Changing a nanobody against a Synechococcus DUF6782 protein

The starting design was a 120-residue nanobody set against a DUF6782 domain-containing protein from an unclassified Synechococcus. All structures and outcomes described here were computed by a structure prediction model, and real binding may differ.

Target sequence: MSAAAGIALLTLIAQMESAGQTRVLLFDDCPAGLEGFYAPSRNRIGLCRNNHNSDAALTSTLLHEAMHRLQHCRQPELAAQLDVEQRVDALEEEARALQRWSDQDPNTAAAWMRQRLKEQCSDRPRKLSKASLE

Starting binder: EVQLVESGGGLVQPGGSLRLSCTTSTSIFRNFDRGWYRQAPGKQRELVASITSGGSTNYADSMKGRFTISRDNARNTVFLEMNNLTTEDTAVYYCNAYLNRGGFIYFDYWGQGTQVTVSS

Here is the predicted structure of the unmutated complex.
Amino acid sequence: MSAAAGIALLTLIAQMESAGQTRVLLFDDCPAGLEGFYAPSRNRIGLCRNNHNSDAALTSTLLHEAMHRLQHCRQPELAAQLDVEQRVDALEEEARALQRWSDQDPNTAAAWMRQRLKEQCSDRPRKLSKASLE
Amino acid sequence: EVQLVESGGGLVQPGGSLRLSCTTSTSIFRNFDRGWYRQAPGKQRELVASITSGGSTNYADSMKGRFTISRDNARNTVFLEMNNLTTEDTAVYYCNAYLNRGGFIYFDYWGQGTQVTVSS
Repeated sequence: MSAAAGIALLTLIAQMESAGQTRVLLFDDCPAGLEGFYAPSRNRIGLCRNNHNSDAALTSTLLHEAMHRLQHCRQPELAAQLDVEQRVDALEEEARALQRWSDQDPNTAAAWMRQRLKEQCSDRPRKLSKASLE
Repeated sequence: EVQLVESGGGLVQPGGSLRLSCTTSTSIFRNFDRGWYRQAPGKQRELVASITSGGSTNYADSMKGRFTISRDNARNTVFLEMNNLTTEDTAVYYCNAYLNRGGFIYFDYWGQGTQVTVSS
């Protein structure tokens, strides 16, 4: 286990990968200003080490991009109730809110994110049949 | 200085072929979707072809059958093979790298363009 005061970045990366069924890649060659990304087509989280100065800052970015992984795992029916631009703004605000929480309490925010990823990105059976929904 | 650099443009006769390349020094764009766009004088920039990081392709209707987009991630390069060119294909051709979430593009990096001129 990492130190009692916090989770080591590599341990947190492994936890996000497992819970989110995704892969985290570390880069030293990102363009200026890019801190990280989530790439849905390949299901990859990228973290730009060359644009961060601490593991705490990388942790904040990791949780931001993990929220985008979570959003990708959600059923799109709920998000489709907003127009496209409102939907994008709301999704980015959600990721920033998690990031602000992480800046104040990274262990609790990380544990919350891990649990949400496990719930929403796990290998699940197909949805219940129409007969059971009424 | 991380840039997308187009090459392979030039002057070609009608019916001819060109292969455009778009190269970058960073490995991050292997995870991005890529595209080729063009802009003729006095016209708006238009999609020519796109290819997702997973390899799925999309073409503007007027380009189907004549143009082929492909990517070589080992060389950080995206290609556009253009065949049976006409004077209407004369334009500056731009490559990009972008991410798409829920149908919305939210990171968008562009090259400087390469001129293609189709003329007798």

Residues are numbered sequentially along each chain, without an antibody scheme. The binder's first recognition loop, CDR1, lay against the target's Asp29 to Pro31 loop and its strand residues Phe27 and Phe37. CDR2 met target Arg42, while CDR3 stretched from target Phe37 to the helices bearing His68, Val88 and Glu92.

The first design was Phe32Ala + Ser53Asp. Binder Phe32 had rested on target Phe37, and Ser53 against target Arg42. For binding, the pair was predicted to be severely detrimental. The binder could no longer be placed reliably. Losing the contact between aromatic rings was a plausible cause, though the changes were not separated.

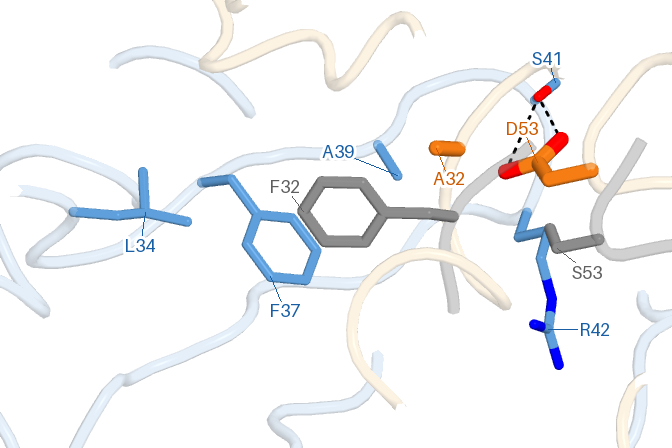
Ser53Asp and Phe32Ala near target Phe37, Ser41 and Arg42, with old side chains gray, new ones orange and target residues blue. Here and below, any dashes link polar atoms that lie close in one sampled model; only those that persist from model to model count as bonds in the text.

Ser27Leu replaced a serine that hydrogen-bonded to target Asp29 through both backbone and side chain. This was likely a far poorer binder than the start. No dependable arrangement emerged, perhaps because leucine offers a carboxylate bulk but no hydroxyl.

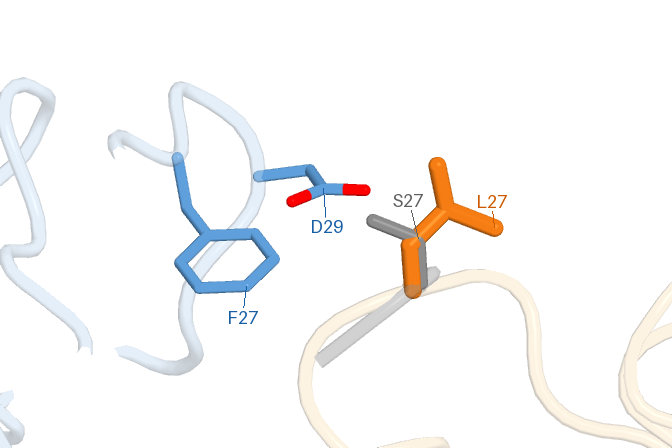
Ser27Leu, laid onto the earlier design's pose, beside target Phe27 and Asp29.

Next came Thr52Ser + Gly102Trp + Phe104Lys. Thr52 and Gly102 had only grazed target Ser41 and Arg87 respectively, while Phe104 lay on target Val84 and Val88. The design was predicted to outperform the start and became the best design so far. Trp102 settled against target Gln71 and Leu91, Lys104 kept the Val88 contact, and Ser52 stayed marginal. Binder Arg101 gained a salt bridge to target Glu65, and Tyr106 a hydrogen bond to target Glu92. The large indole may have helped by covering helix surface, but no single change could be credited.

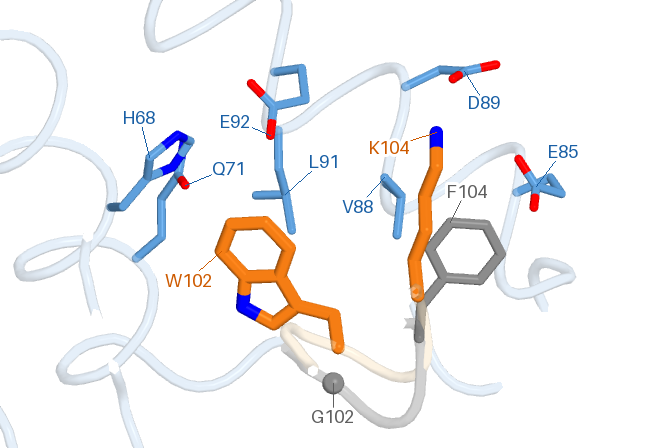
Gly102Trp and Phe104Lys among target Gln71, Glu85, Val88 and Leu91.

Ile105Thr altered a CDR3 residue with no lasting target contact. Once it was introduced, the modelled binder was neither tighter nor weaker, and the change was set aside. Threonine found no partner either, which probably explains the tolerance, although binder Thr26 lost its hydrogen bond to target Asp29.

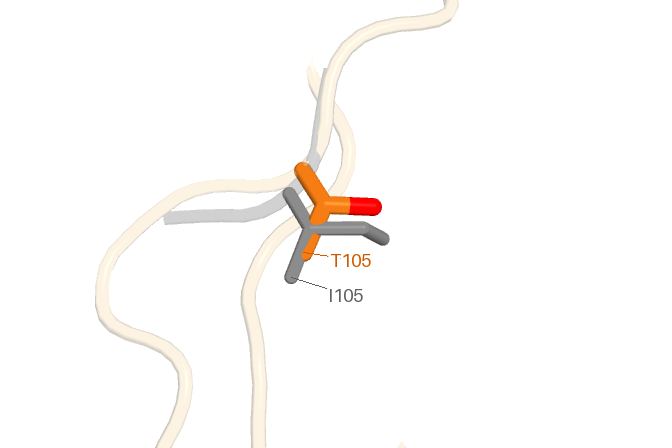
Ile105Thr, with no target residue close enough to draw.

In Ser27Gly + Ser53Thr + Leu99Pro, the outgoing Ser27 by now only brushed target Phe27 and Asp29, Ser53 touched target Arg42, and Leu99 lay on target Phe37 and Ala39. Grafting these onto the best design so far greatly loosened its predicted grip. The complex was too uncertain to read contacts from. Proline may have distorted CDR3, or glycine made CDR1 too flexible.

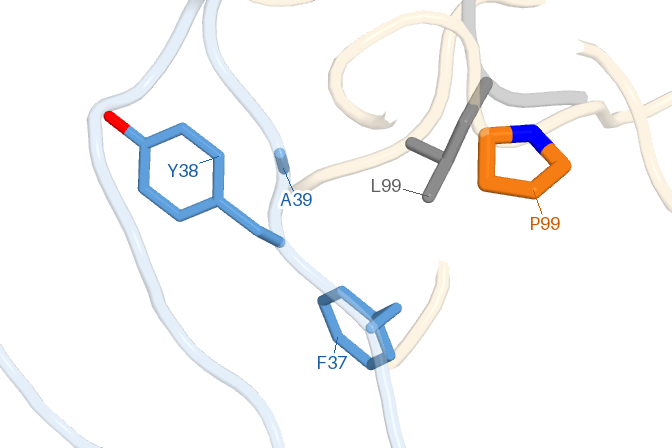
Leu99Pro, laid onto the earlier design's pose, near target Phe37, Tyr38 and Ala39.

Phe107Arg removed a CDR3 ring that touched target Leu34 and Phe37. For predicted binding it was about neutral, and it was not kept. Arginine still reached Leu34, its long stem perhaps standing in for the ring. Losing the Phe37 contact and the bond from binder Tyr106 to target Glu92 seemed to cost little.

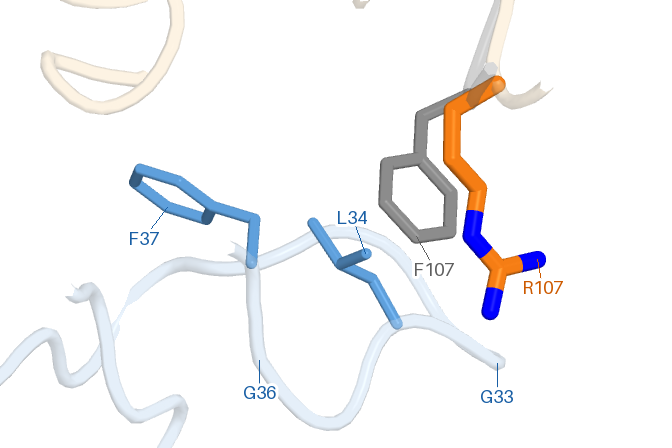
Phe107Arg beside target Leu34 and Phe37.

Ser53Asp + Gly103Leu + Tyr106His changed residues that had, respectively, leaned on target Arg42, skimmed Val84 and hydrogen-bonded to Glu92. The result was likely a poorer binder than the best design so far. Asp53 bonded to target Ser41 and Leu103 reached target His68, but His106 had no stable partner. Binder Arg101 also lost its salt bridge to target Glu65, and Leu99 its contact with target Ala39. A disturbed CDR3 may have outweighed the gains.

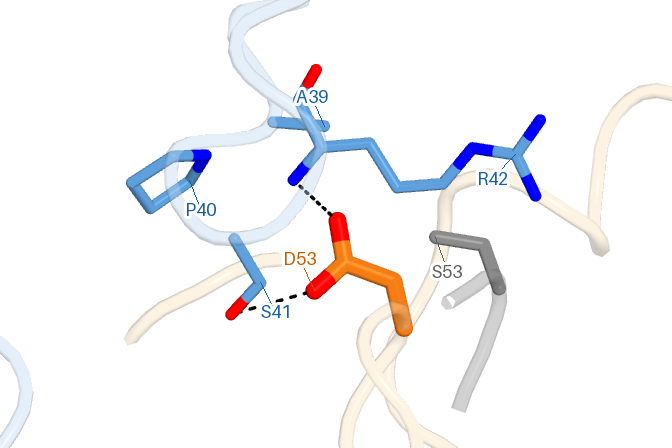
Ser53Asp beside target Pro40, Ser41 and Arg42.

Phe32Tyr added a hydroxyl to the ring resting on target Phe37. When assessed, the binder was predicted to underperform the best design so far by a wide margin. It had no trustworthy placement, possibly because the hydroxyl was hard to accommodate in this hydrophobic spot.

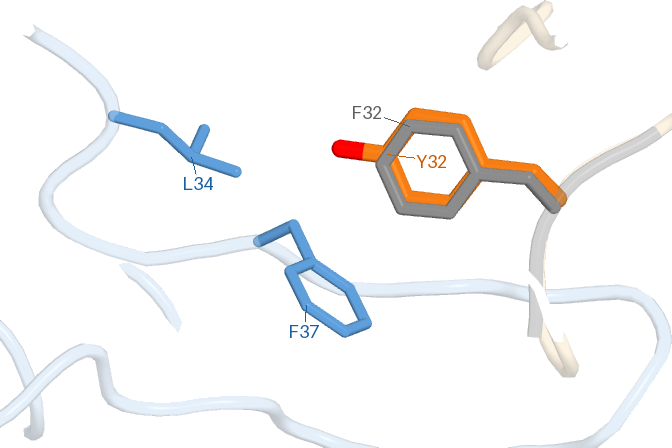
Phe32Tyr, laid onto the earlier design's pose, near target Leu34 and Phe37.

Thr26Ile + Tyr106His + Phe107Arg followed. Thr26 had hydrogen-bonded to target Asp29 and Tyr106 to target Glu92, while Phe107 covered target Leu34 and Phe37. With these in place, expected binding was about as tight as before, and none was kept. Ile26 lay on target Pro31, His106 scarcely reached Glu92, and Arg107 held Leu34. Those hydrogen bonds were apparently dispensable, or offset by new packing.

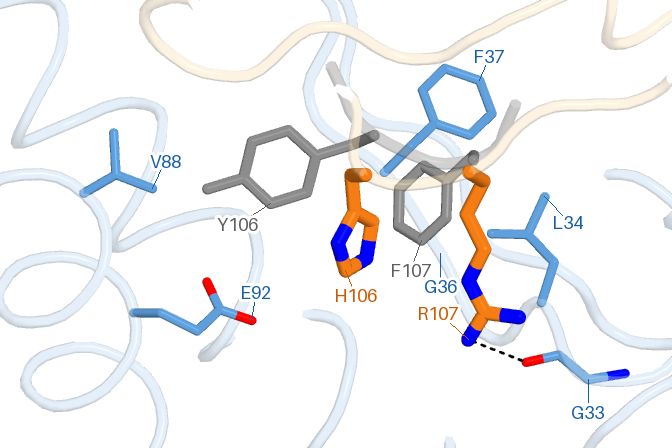
Phe107Arg and Tyr106His with target Leu34, Phe37, Val88 and Glu92.

Asn31Phe replaced a CDR1 residue that touched target Phe37 and Arg44 and hydrogen-bonded to Arg42. Grafting it onto the best design so far improved the computed grip, and it was carried forward. The ring contacted those same target residues and also Leu25 and Phe27, while binder Ile28 gained contact with Phe37. Covering this hydrophobic strand surface was probably worth more than the amide's hydrogen bond.

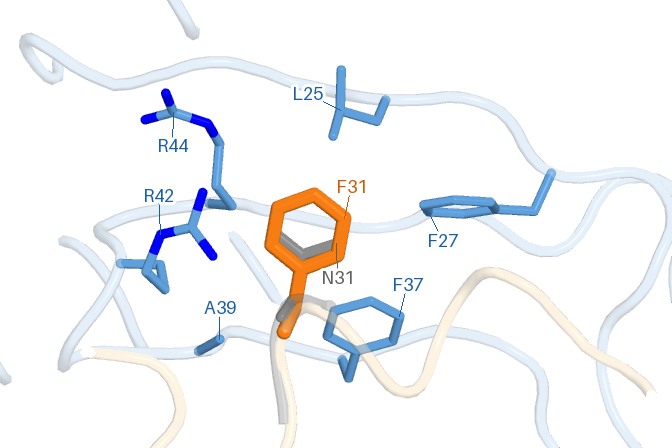
Asn31Phe among target Leu25, Phe27, Phe37, Arg42 and Arg44.

In Phe29Trp + Phe32Tyr + Leu99Glu, the old Phe29 had hardly met target Pro31, whereas Phe32 and Leu99 both lay on target Phe37, with Leu99 also on Ala39. For binding, the set was predicted to be detrimental. Trp29 rested on Pro31 and Tyr32 kept Phe37, so tyrosine could fit in this setting. Glu99, however, only brushed target Tyr38, binder Ser27 lost its bonds to target Asp29, and binder Arg30 came near the like-charged target Arg42. Putting a charge in place of hydrophobic packing probably contributed.

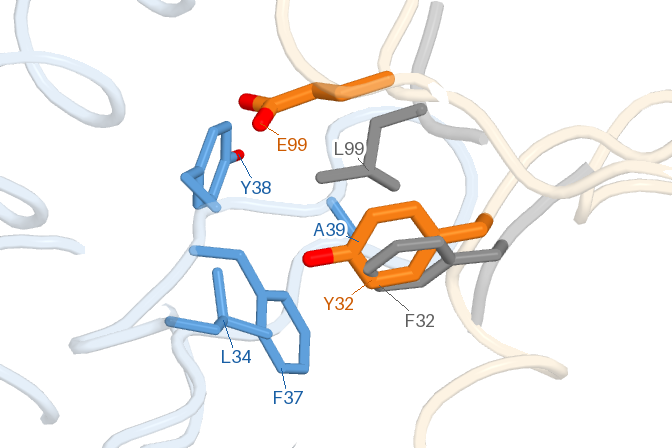
Leu99Glu and Phe32Tyr near target Phe37, Tyr38 and Ala39.

Phe31Tyr + Lys104Arg changed the ring on the target's strands and the lysine on target Val88. This binder was likely on par with the best design so far and was not retained. Tyr31 kept the same partners, and Arg104 added salt bridges to target Glu85 and Asp89. Such bridges may bring little where water competes for the charges.

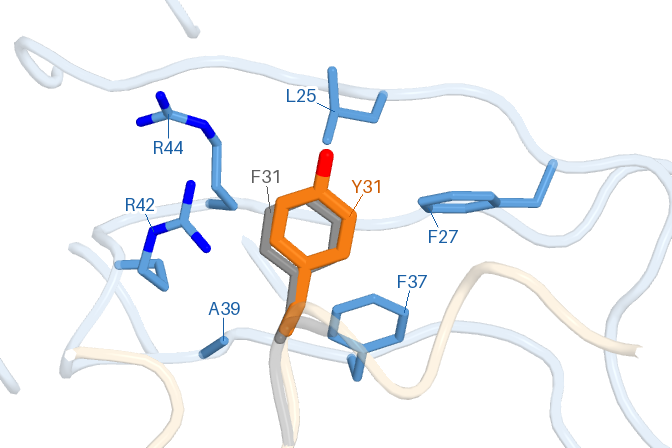
Phe31Tyr among target Leu25, Phe27, Phe37, Arg42 and Arg44.

Gly54Asn gave a side chain to a CDR2 residue in faint contact with target Arg42. On assessment, the modelled binder performed like the best design so far, which stayed as it was. Asn54 hydrogen-bonded to the backbone of target Ser41, perhaps merely replacing a bond to water.

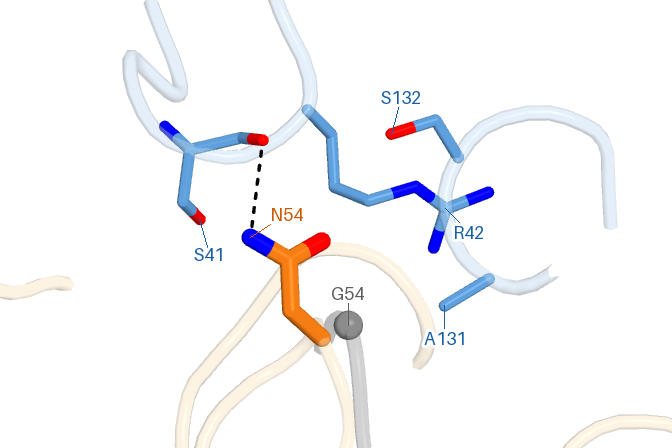
Gly54Asn near target Ser41 and Arg42.

Phe32Lys put a flexible, charged chain in place of the ring on target Phe37. Once it was introduced, predicted binding became far weaker. No reliable complex formed in the model, which suggested that this spot needed a nonpolar ring.

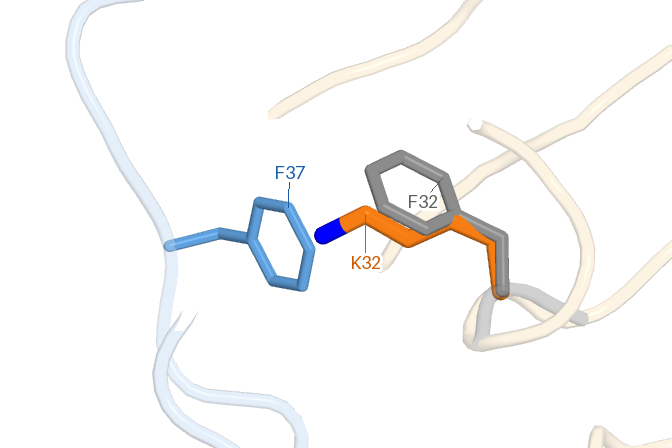
Phe32Lys, laid onto the earlier design's pose, beside target Phe37.

Ser53Gly + Ile105Thr replaced a serine that now hydrogen-bonded to target Ser41 and touched Arg42, along with an isoleucine lacking any steady partner. Grafting the pair onto the best design so far improved its predicted grip, and both were kept. Gly53 bonded to Ser41 through its backbone, binder Asp33 also gained a bond to Ser41, and Thr105 remained unengaged. Since Ile105Thr alone had been neutral in an earlier design, glycine was the likelier contributor, perhaps by letting the target loop sit closer.

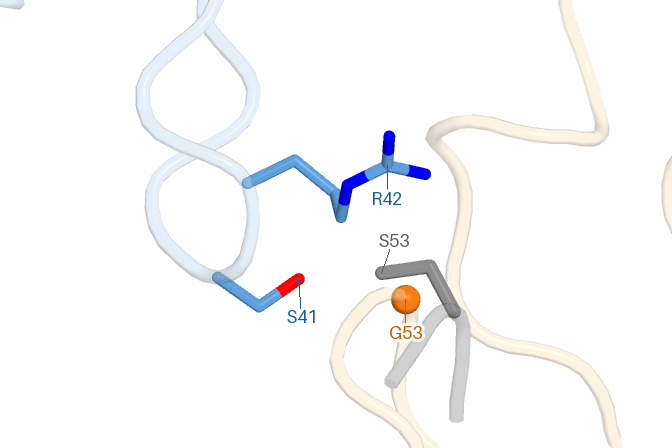
Ser53Gly beside target Ser41 and Arg42.

The best design overall carried Asn31Phe + Thr52Ser + Ser53Gly + Gly102Trp + Phe104Lys + Ile105Thr. It was predicted to bind far better than the start, with a confidently modelled interface.

Final binder: EVQLVESGGGLVQPGGSLRLSCTTSTSIFRFFDRGWYRQAPGKQRELVASISGGGSTNYADSMKGRFTISRDNARNTVFLEMNNLTTEDTAVYYCNAYLNRWGKTYFDYWGQGTQVTVSS

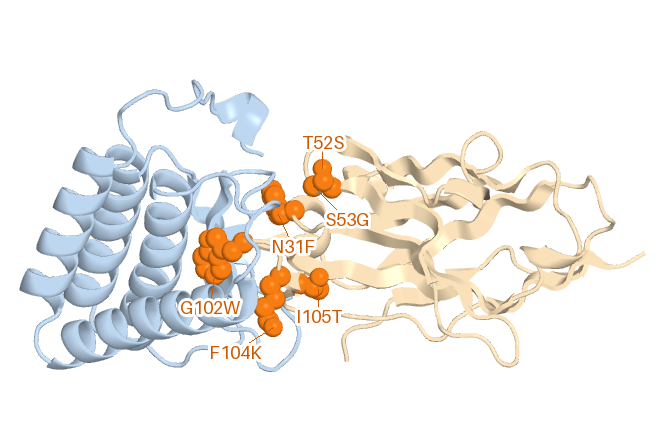
The whole final complex, with the target pale blue, the binder pale orange and side chains that differ from the start as orange spheres.

Against this target, the predictions favored hydrophobic cover around target Leu25, Phe27 and Phe37, supplied by binder Ile28, Phe32, Leu99 and a phenylalanine or tyrosine at position 31. On the helices, the favored designs held binder Arg101 between target Glu65 and Glu92, Trp102 against target Gln71 and Leu91, and lysine or arginine at 104 over target Val88. At the target's loops they used small or polar residues, with binder Ser27 facing Asp29, and binder Asp33 and Gly53 facing Ser41.

Binder positions 26, 54, 105, 106 and 107 tolerated some change, and extra polar contacts did not by themselves improve predicted binding. The predictions argued most clearly against replacing Phe32, even with tyrosine, and against leucine at 27. Proline or glutamate at 99 also looked worth avoiding, though each was tried only alongside other changes.